Researcher: What does the binder, a nanobody, cover on this target, the DUF721 domain-containing protein from Candidatus Curtissbacteria? The chains are below, each numbered straight along its sequence rather than by an antibody scheme.

Target sequence: MFTRIGSILKTTPGGRRNSGSFLALQVRQAAKGILDKILNDYPEDFAKKVKVKTFKGGVLTVVAPQLMSAELHMRSSGLKKDINKVLGNKLVNGIRFKSS
Starting binder, the first working design: QVQLQESGGGLVQAGGSLRLSCKASGILVSEQLTTWYRQAPGKERELVALIQRSGLPLTVDSVKGRFTISRDNVQNTVYLEMNNLKPEDTAVYYCNARRNRLGESYWGQGTQVTVSS

Here is the predicted structure of the unmutated complex.
């Protein structure tokens, strides 16, 4: 089940600065769901090492084994598009991949 | 009945080359994630190369530029071409096949590669 970010922002009580941490969590969960499709093409012992670390300033940071670097880099545009589609808003502006 | 059979191992001098084969029956290699692992005595099994269902080959850094994984869909066989072999490459090499990350997994019995200096 997907949660639209726009709906979360509209219904967040109080309007506190903590709405940024809800956003980051929702973005990271959507990213994990999209990445799982790629992870199907890797052995589990590698797939388990992929972590969605942070979302800050429109940039999503993902840690993955070096073996996966080339594929993830090539797919970064498509991943960004798919994540934003799940979120219902253009929230992810970039993805940074770090080797584990 | 699914079977994977590795072949092509043996004794080779350092700097030499070998080509390992993983012949499949009961499944089509074109439909599998196929992975070569190796295990040296007293060490944990480690992945060395994989080829995705799409045909995308990947190798780990320790063998990059020396090992090449490839697939022949007509012969239903996956190969590991190993060049510039080092004593550190000495191990039993296994192939593994599965349709995806969570699919049923099949293993061959392994082929010994021994690299002498």
């Amino acid at each position: 089940m997907f949660t639209r970010i726009g709906s979360i922002l509209k219904t967040t009580p109080g309007g506190r600065r903590n709405s940024g941490s809800f956003l980051a969590l929702q973005v990271r969960q959507a990213a994990k769901g999209i990445l799982d499709k790629i992870l199907n093409d890797y052995p589990e012992d590698f797939a388990k090492k992929v972590k969605v670390k942070t979302f800050k300033g429109g940039v999503l940071t993902v840690v993955a084994p070096q073996l996966m670097s080339a594929e993830l880099h090539m797919r970064s545009s498509g991943l960004k598009k798919d994540i934003n589609k799940v979120l219902g808003n253009k929230l992810v502006n970039g993805i940074r991949f770090k080797s584990s | 009945q699914v079977q994977l059979q590795e072949s092509g191992g043996g004794l080779v001098q350092a700097g030499g080359s070998l080509r390992l084969s993983c012949k499949a029956s009961g499944i089509l290699v074109s439909e599998q994630l196929t992975t070569w692992y190796r295990q040296a005595p007293g060490k944990e099994r480690e992945l060395v190369a994989l080829i995705q269902r799409s045909g995308l080959p990947l190798t780990v850094d320790s063998v990059k530029g020396r090992f090449t994984i490839s697939r022949d869909n007509v012969q239903n066989t996956v190969y590991l071409e190993m060049n510039n072999l080092k004593p550190e490459d000495t191990a039993v090499y296994y192939c593994n096949a599965r349709r995806n990350r969570l699919g049923e997994s099949y293993w061959g019995q392994g082929t010994q590669v021994t690299v002498s200096s």

Modeller: It covers a mostly helical face. The target's Asp36, Asp41, Glu44 and Glu71 make it acidic, while its Leu39, Tyr42, Pro43, Phe46, Ala47 and Leu67 offer greasy patches between those charges. In the starting model, the binder's Arg101 forms salt bridges with the target's Asp36 and Glu44, and the binder's Arg53 forms one with Asp41. The binder's Leu33, Leu47, Leu50 and Leu58 cover the greasy parts, and its Gln52 and Asp61 sit against Asp41 and Gln66. All of this, including every effect on binding, is estimated from modeled structures and has not been tested by experiment.

Researcher: Trial 1 joins two edits, Q52V in CDR2 and R101T in CDR3. What happens when both polar side chains are replaced together?

Modeller: Predicted binding is reduced, so the working design stays as it was. Gln52 starts with a side-chain hydrogen bond to the backbone of the target's Asp41, and Arg101 reaches Asp36, Leu39, Asn40, Glu44 and Ala47. Neither replacement settles into a reliable position. Valine cannot make a side-chain hydrogen bond and threonine carries no charge, which may be why, but the pair doesn't show which edit matters more.

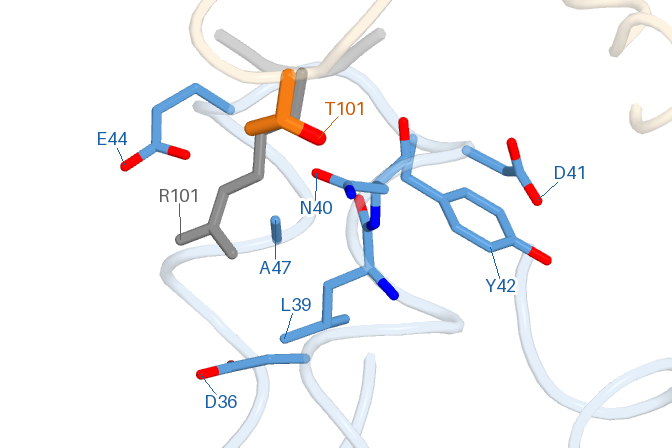
The binder's R101T edit, laid onto the earlier design's pose near the target's Asp36, Asn40 and Glu44, with the old side chain gray, the new one orange and the target's residues blue. Dashes in these pictures mark polar contacts in a single prediction; the description keeps to bonds found in a majority of the models.

Researcher: Trial 2 makes one edit, R101W. Can a large aromatic side chain take the arginine's place?

Modeller: This is a poorer predicted binder, and Arg101 is kept. The arginine combines salt bridges to the target's Asp36 and Glu44 with packing along the helix, whereas the model finds no dependable placement for Trp101. Tryptophan is big enough to cover surface but has no positive charge, a likely drawback beside two acids.

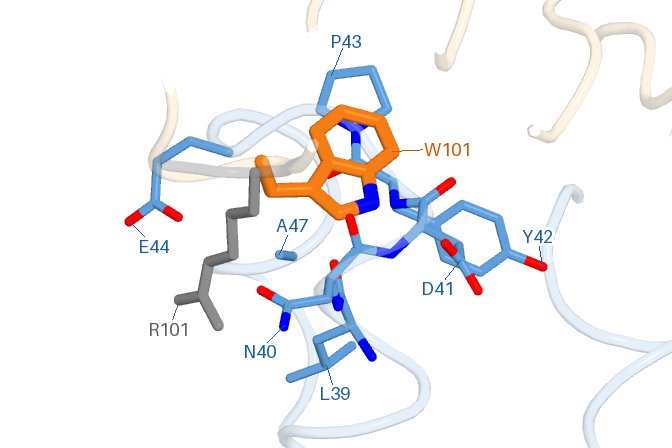
The binder's R101W edit, laid onto the earlier design's pose, with the target's Asn40, Glu44 and Ala47 nearby.

Researcher: Trial 3 is Q52N. Asparagine has the same amide group on a shorter side chain; is that enough?

Modeller: The edit is predicted to impair binding and isn't carried forward. Gln52 packs against the target's Asp41 and hydrogen-bonds to its backbone, but Asn52 has no well-defined position in the model. Since the chemical group is unchanged, the shorter reach is the likeliest reason.

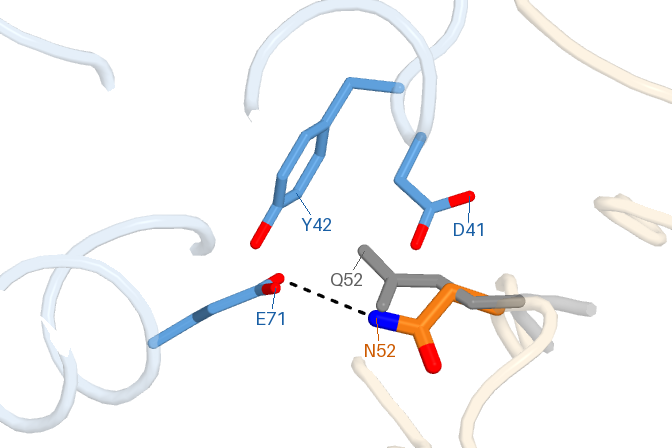
The binder's Q52N edit, shown with the target's Asp41, Tyr42 and Glu71.

Researcher: Trial 4 tries Q52H at the same position. Does a ring that can still hydrogen-bond do the job?

Modeller: Predicted binding is again reduced, and glutamine stays. The contacts with the target's Asp41 are replaced by a histidine whose placement the model can't fix. Histidine is polar but differently shaped, so being able to hydrogen-bond is probably not sufficient here.

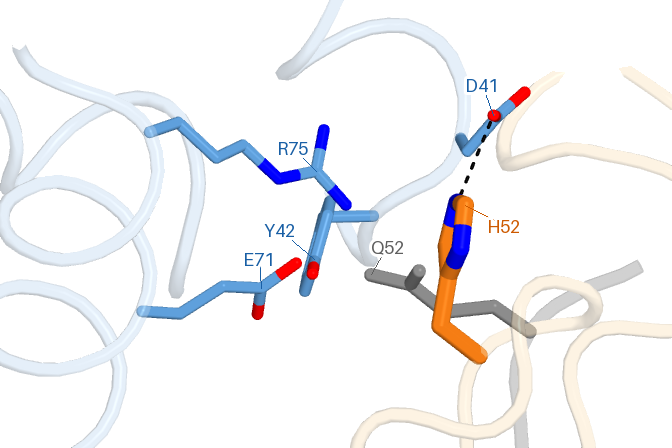
The binder's Q52H edit, shown with the target's Asp41, Tyr42 and Glu71.

Researcher: Trial 5 moves to the CDR3 tip with L102F. What does an aromatic side chain do there?

Modeller: Predicted binding is improved, and the working design now carries Phe102. Leu102 had no steady contact with the target, while Phe102 lightly brushes the target's Glu44. Next to it, the binder's Asn100 now packs against the target's Asn40. Phenylalanine's larger surface may help, though such a light contact explains the gain only in part.

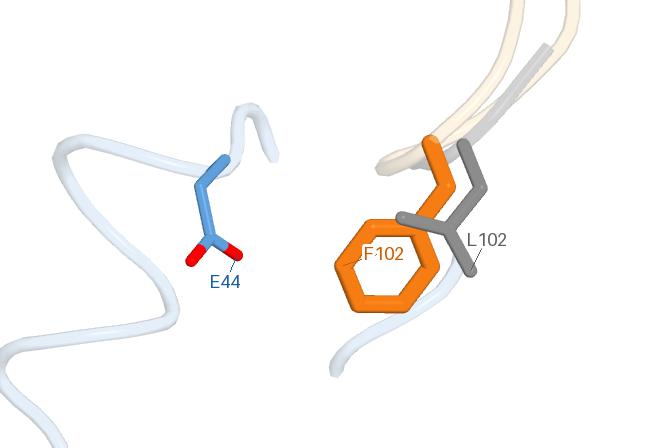
The binder's L102F edit beside the target's Glu44.

Researcher: Trial 6 repeats Q52H, now with Phe102 in place. Does the new background change the answer?

Modeller: Histidine is a far poorer predicted binder here, so Gln52 remains. As before, the glutamine's hydrogen bond and packing at the target's Asp41 give way to an uncertain position. A poor match in side-chain shape could account for both histidine results, but the contacts don't say why the loss is larger this time.

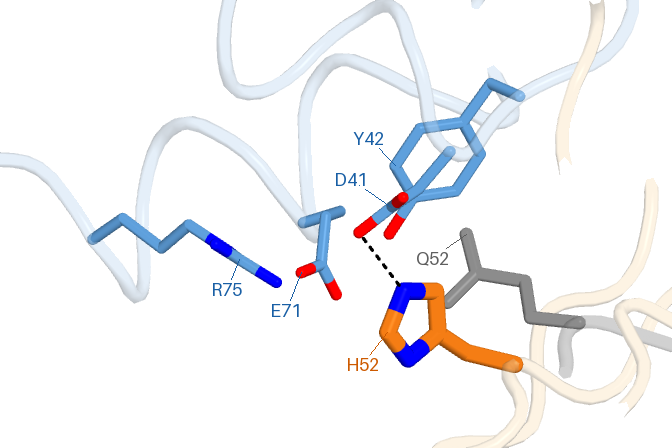
The binder's Q52H edit in the design carrying Phe102, with the target's Asp41, Tyr42 and Glu71.

Researcher: Trial 7 is L33D in CDR1, exchanging a greasy side chain for an acidic one. How does the target's surface receive it?

Modeller: Predicted binding is greatly reduced, and the edit is dropped. Leu33 packs against the target's Asp41, Tyr42 and Pro43; Asp33 has no trustworthy placement. The acid gives up greasy contact and brings a negative charge close to the target's own Asp41, so repulsion is a reasonable suspicion.

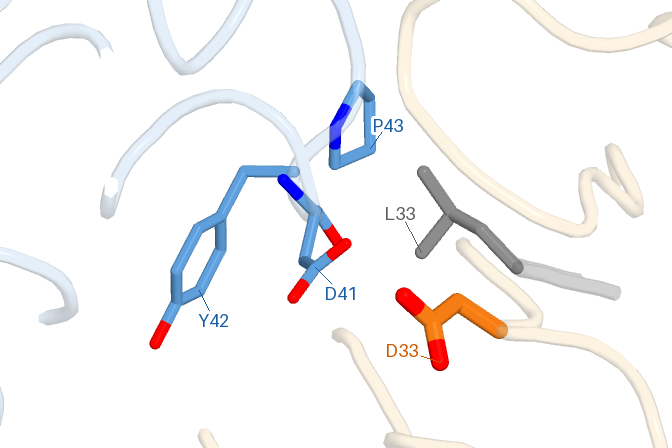
The binder's L33D edit, facing the target's Asp41, Tyr42 and Pro43.

Researcher: Trial 8 is L58I in CDR2, a change of shape with little change in size. Does it matter?

Modeller: Predicted binding is essentially unchanged, so Leu58 is kept. Both side chains pack against the target's Tyr42 and Leu67. The two are equally greasy and close in size, which fits the even result.

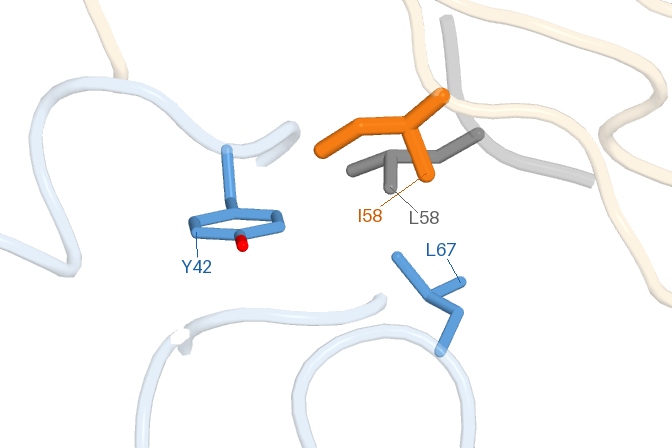
The binder's L58I edit against the target's Tyr42 and Leu67.

Researcher: Trial 9 returns to CDR3 with R101K. Lysine keeps the positive charge; does it keep the binding?

Modeller: No, this edit is predicted to impair binding severely, and the arginine stays. Arg101 has its salt bridges to the target's Asp36 and Glu44, its packing, and a backbone-to-backbone hydrogen bond with Asn40. Lys101 has no settled position. Positive charge alone therefore seems not to be enough; arginine's larger, flatter charged group may also count.

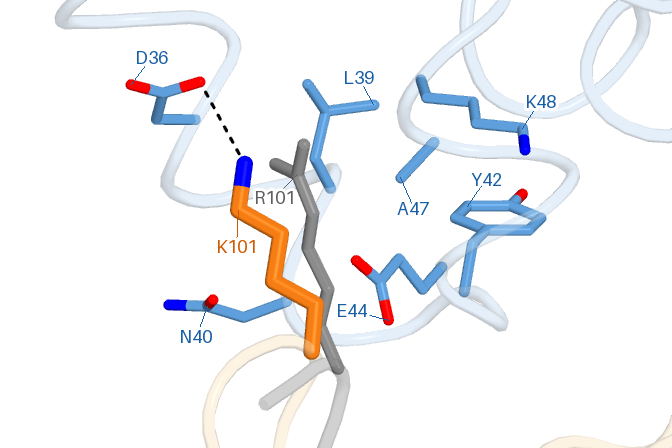
The binder's R101K edit among the target's Asp36, Asn40 and Glu44.

Researcher: Trial 10 is R101F, an aromatic side chain smaller than tryptophan. Does the reduced size help?

Modeller: It makes a far poorer predicted binder, and Arg101 is retained. No reliable pose emerges for Phe101, leaving nothing dependable in place of the arginine's contacts with the target's Asp36, Asn40 and Glu44. Like tryptophan, phenylalanine is uncharged, which probably suits this acidic spot badly.

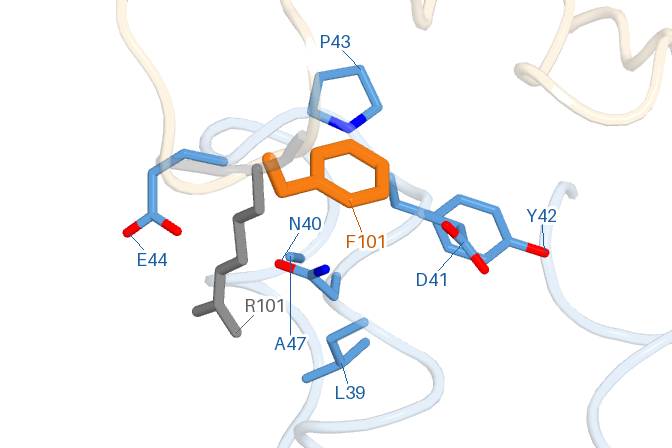
The binder's R101F edit, laid onto the earlier design's pose near the target's Asn40, Glu44 and Ala47.

Researcher: Trial 11 combines T59F in CDR2 with R101K. What does the pair do?

Modeller: Predicted binding falls by a large margin, and neither edit is carried forward. Thr59 only grazes the target's Leu67, and Phe59 has no clear position; nor does Lys101. R101K alone gave a similarly large loss in this same design, so it could account for the result. What T59F contributes can't be told.

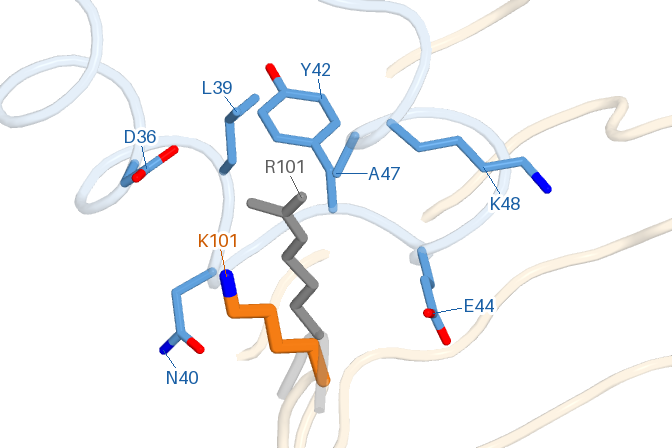
The binder's R101K edit from the paired trial, with the target's Asp36, Asn40 and Glu44.

Researcher: Trial 12 is T35I in CDR1, replacing a small polar side chain with a greasy one. How does it sit?

Modeller: The edit is predicted to improve binding, and Ile35 joins the working design. Thr35 made only slight contact with the target's Pro43, whereas Ile35 packs firmly against it. The binder's Arg98 also packs on Pro43 and its Phe102 on Glu44, while its Leu50 lets go of Pro43. A larger, greasier side chain plausibly suits the proline better.

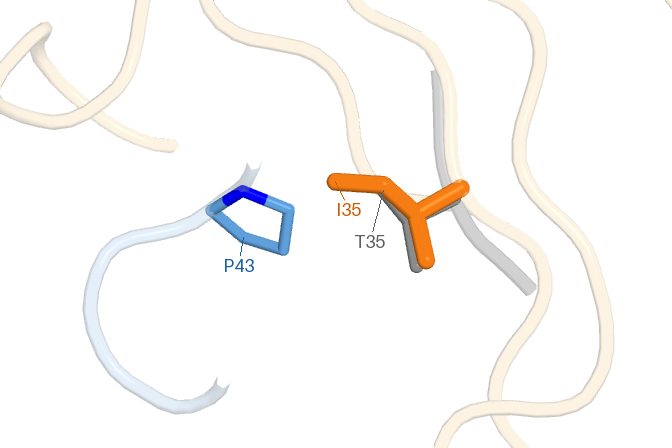
The binder's T35I edit beside the target's Pro43.

Researcher: Trial 13 is R98Q in CDR3, which removes a positive charge. What follows?

Modeller: Gln98 gives a better predicted binder and is carried forward. The contacts don't explain this well. Gln98 touches the target's Pro43 more lightly than Arg98 did, and the binder loses Leu33's packing on Pro43, Tyr37's hydrogen bond to Asp45 and Arg101's salt bridge with Asp36. The one clear gain is the binder's Leu47 packing on the target's Leu67.

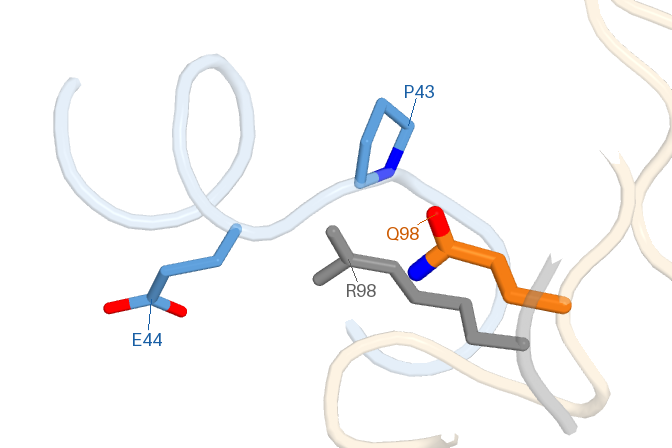
The binder's R98Q edit near the target's Pro43 and Glu44.

Researcher: Trial 14 is T59Y, this time without a partner edit. Does the bulkier side chain find more to hold?

Modeller: Not in the model: predicted binding is about the same, and Thr59 stays. Threonine and tyrosine each make only a glancing contact with the target's Leu67. The added aromatic ring appears to gain little there, consistent with the flat outcome.

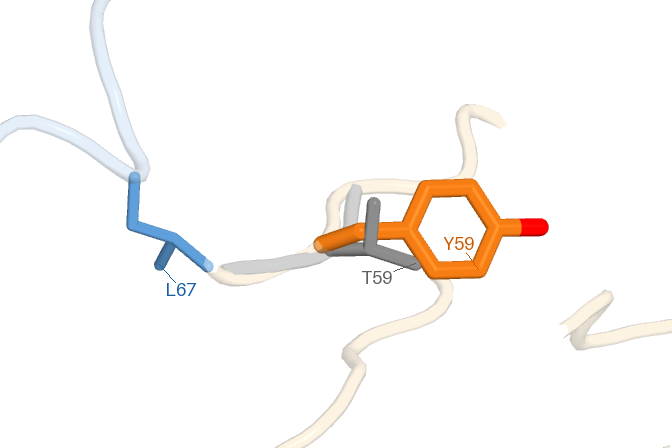
The binder's T59Y edit beside the target's Leu67.

Researcher: Trial 15 is R101Q. Glutamine is polar and fairly long, but neutral. Can it hold the site?

Modeller: Predicted binding is much reduced, so Arg101 is kept. Gln101 is well placed, with hydrogen bonds to the target's Asp36 and Asn40 and packing on Leu39, Asn40 and Ala47. What it lacks is the arginine's salt bridge with Glu44 and the backbone-to-backbone hydrogen bond with Asn40. Elsewhere, the binder's Leu56 and Asp61 lose contacts with the target's Glu71 and Gln66. New hydrogen bonds apparently don't make up for the missing charge.

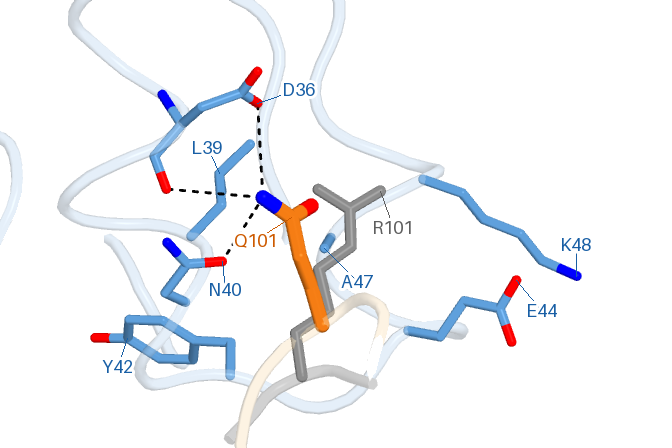
The binder's R101Q edit among the target's Asp36, Asn40 and Glu44.

Researcher: Trial 16 is R101L, a purely greasy choice. Could packing on the target's Leu39 and Ala47 be enough?

Modeller: The prediction is a large loss of binding, and the edit is set aside. Leu101 never takes up a reliable position, so even that packing can't be counted on. An uncharged, greasy side chain is probably a poor match for the nearby Glu44.

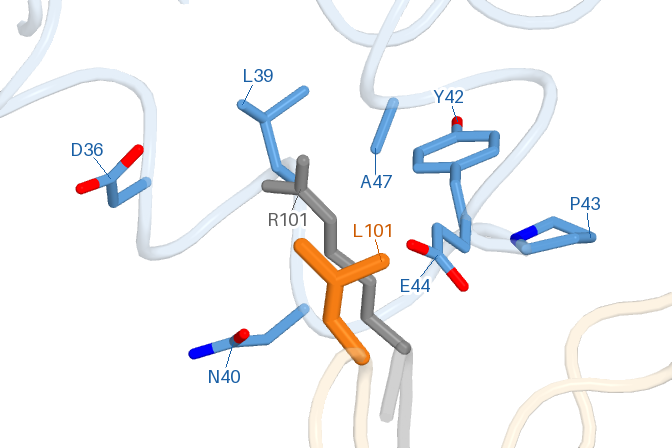
The binder's R101L edit, with the target's Leu39, Glu44 and Ala47.

Researcher: Trial 17 pairs L58F in CDR2 with F102Y in CDR3. How do two aromatic side chains fare at these positions?

Modeller: Together they make a far poorer predicted binder, and the working design is unchanged. Phe58 keeps its packing on the target's Leu67 but loses Tyr42. Tyr102 touches Asn40 and Glu44 as lightly as Phe102 did. The binder's Gln52 and Leu56 also lose their contacts with the target's Glu71. Phe58's bulk may disturb CDR2, but the edits weren't separated, so the blame can't be assigned.

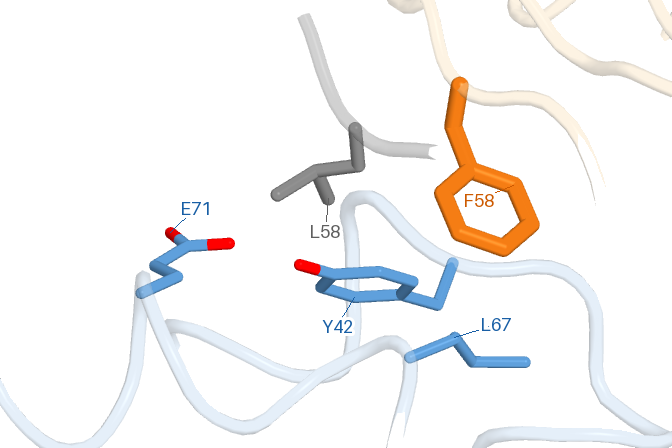
The binder's L58F edit near the target's Tyr42, Leu67 and Glu71.

Researcher: Trial 18 pairs L58A with T59Y, putting a small side chain beside a large one. What is the effect?

Modeller: Predicted binding is improved, and both edits enter the working design. Ala58 still packs on the target's Leu67 but no longer on Tyr42. Tyr59 lightly touches Gln66 and Leu67. The binder's Leu33 packs on Pro43 again, and its Gln52 trades the hydrogen bond to Asp41's backbone for one to Tyr42. T59Y alone changed nothing, so the gain seems to need L58A, perhaps because a smaller side chain gives its neighbors room. L58A has not been tried by itself.

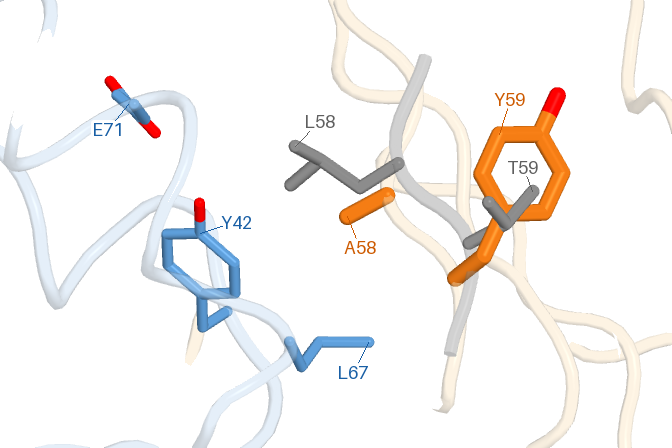
The binder's L58A and T59Y edits near the target's Tyr42, Leu67 and Glu71.

Researcher: Trial 19 is R101N, a short, polar, neutral side chain. Does it work in this newer design?

Modeller: It is predicted to impair binding strongly, and Arg101 stays. The arginine's salt bridge with the target's Glu44 and its packing on Asn40, Glu44 and Ala47 give way to an asparagine with no dependable pose. Asparagine is both shorter and uncharged, and either could be the cause.

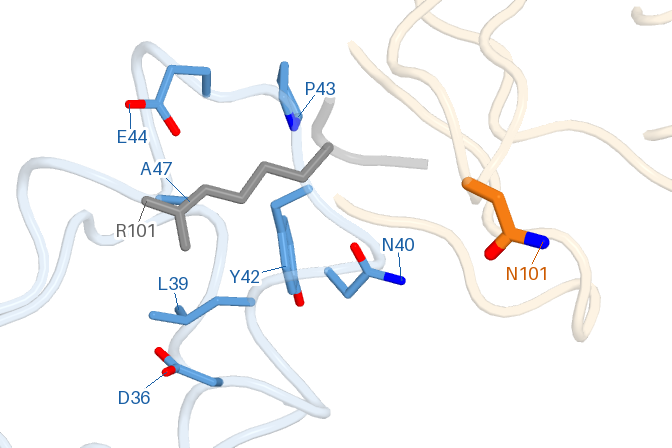
The binder's R101N edit, laid onto the earlier design's pose near the target's Asp36, Asn40 and Glu44.

Researcher: Which design is the overall best, then?

Modeller: The one from trial 18, which carries T35I, L58A, T59Y, R98Q and L102F. It is a far better predicted binder than the starting design, and its modeled interface is confident.

Final binder: QVQLQESGGGLVQAGGSLRLSCKASGILVSEQLTIWYRQAPGKERELVALIQRSGLPAYVDSVKGRFTISRDNVQNTVYLEMNNLKPEDTAVYYCNAQRNRFGESYWGQGTQVTVSS

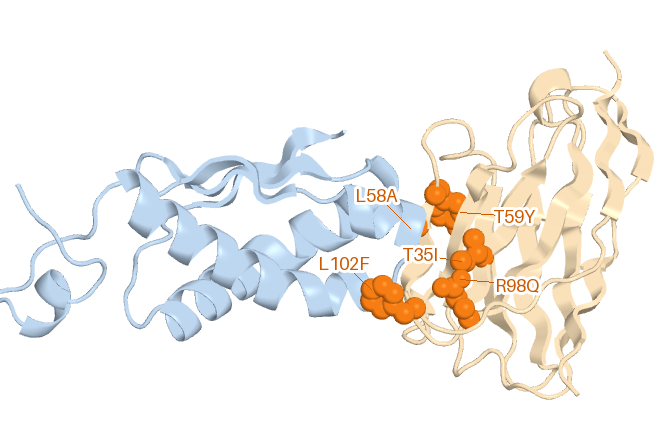
The whole final complex, with the target pale blue, the binder pale orange and the side chains that differ from the start shown as orange spheres.

Researcher: What does this target want from a binder?

Modeller: Above all, the predictions favor arginine at binder position 101, set against the target's Asn40, Glu44 and Ala47. Lysine, glutamine, asparagine, leucine, phenylalanine and tryptophan each reduce predicted binding there, so neither charge, polarity nor bulk alone seems to replace it. Threonine was tried only alongside Q52V.

Glutamine is favored at binder position 52, near the target's Asp41, Tyr42 and Glu71. Asparagine and histidine both do worse, while valine was seen only in a losing pair.

Around the target's Pro43, greasy side chains look best: keep Leu33, avoid an acid there, and prefer isoleucine to threonine at position 35. Phenylalanine is favored over leucine at 102, near the target's Glu44, and glutamine over arginine at 98, though the contacts leave that second preference unexplained.

At position 58, over the target's Leu67, leucine and isoleucine are equivalent, and alanine looks better when paired with Tyr59. Phenylalanine is a doubtful choice there, having failed only in company with F102Y. The binder's Leu47, Leu56, Asp61 and Asn100 also contact the target in the final model, but none of them was varied, so their importance remains open.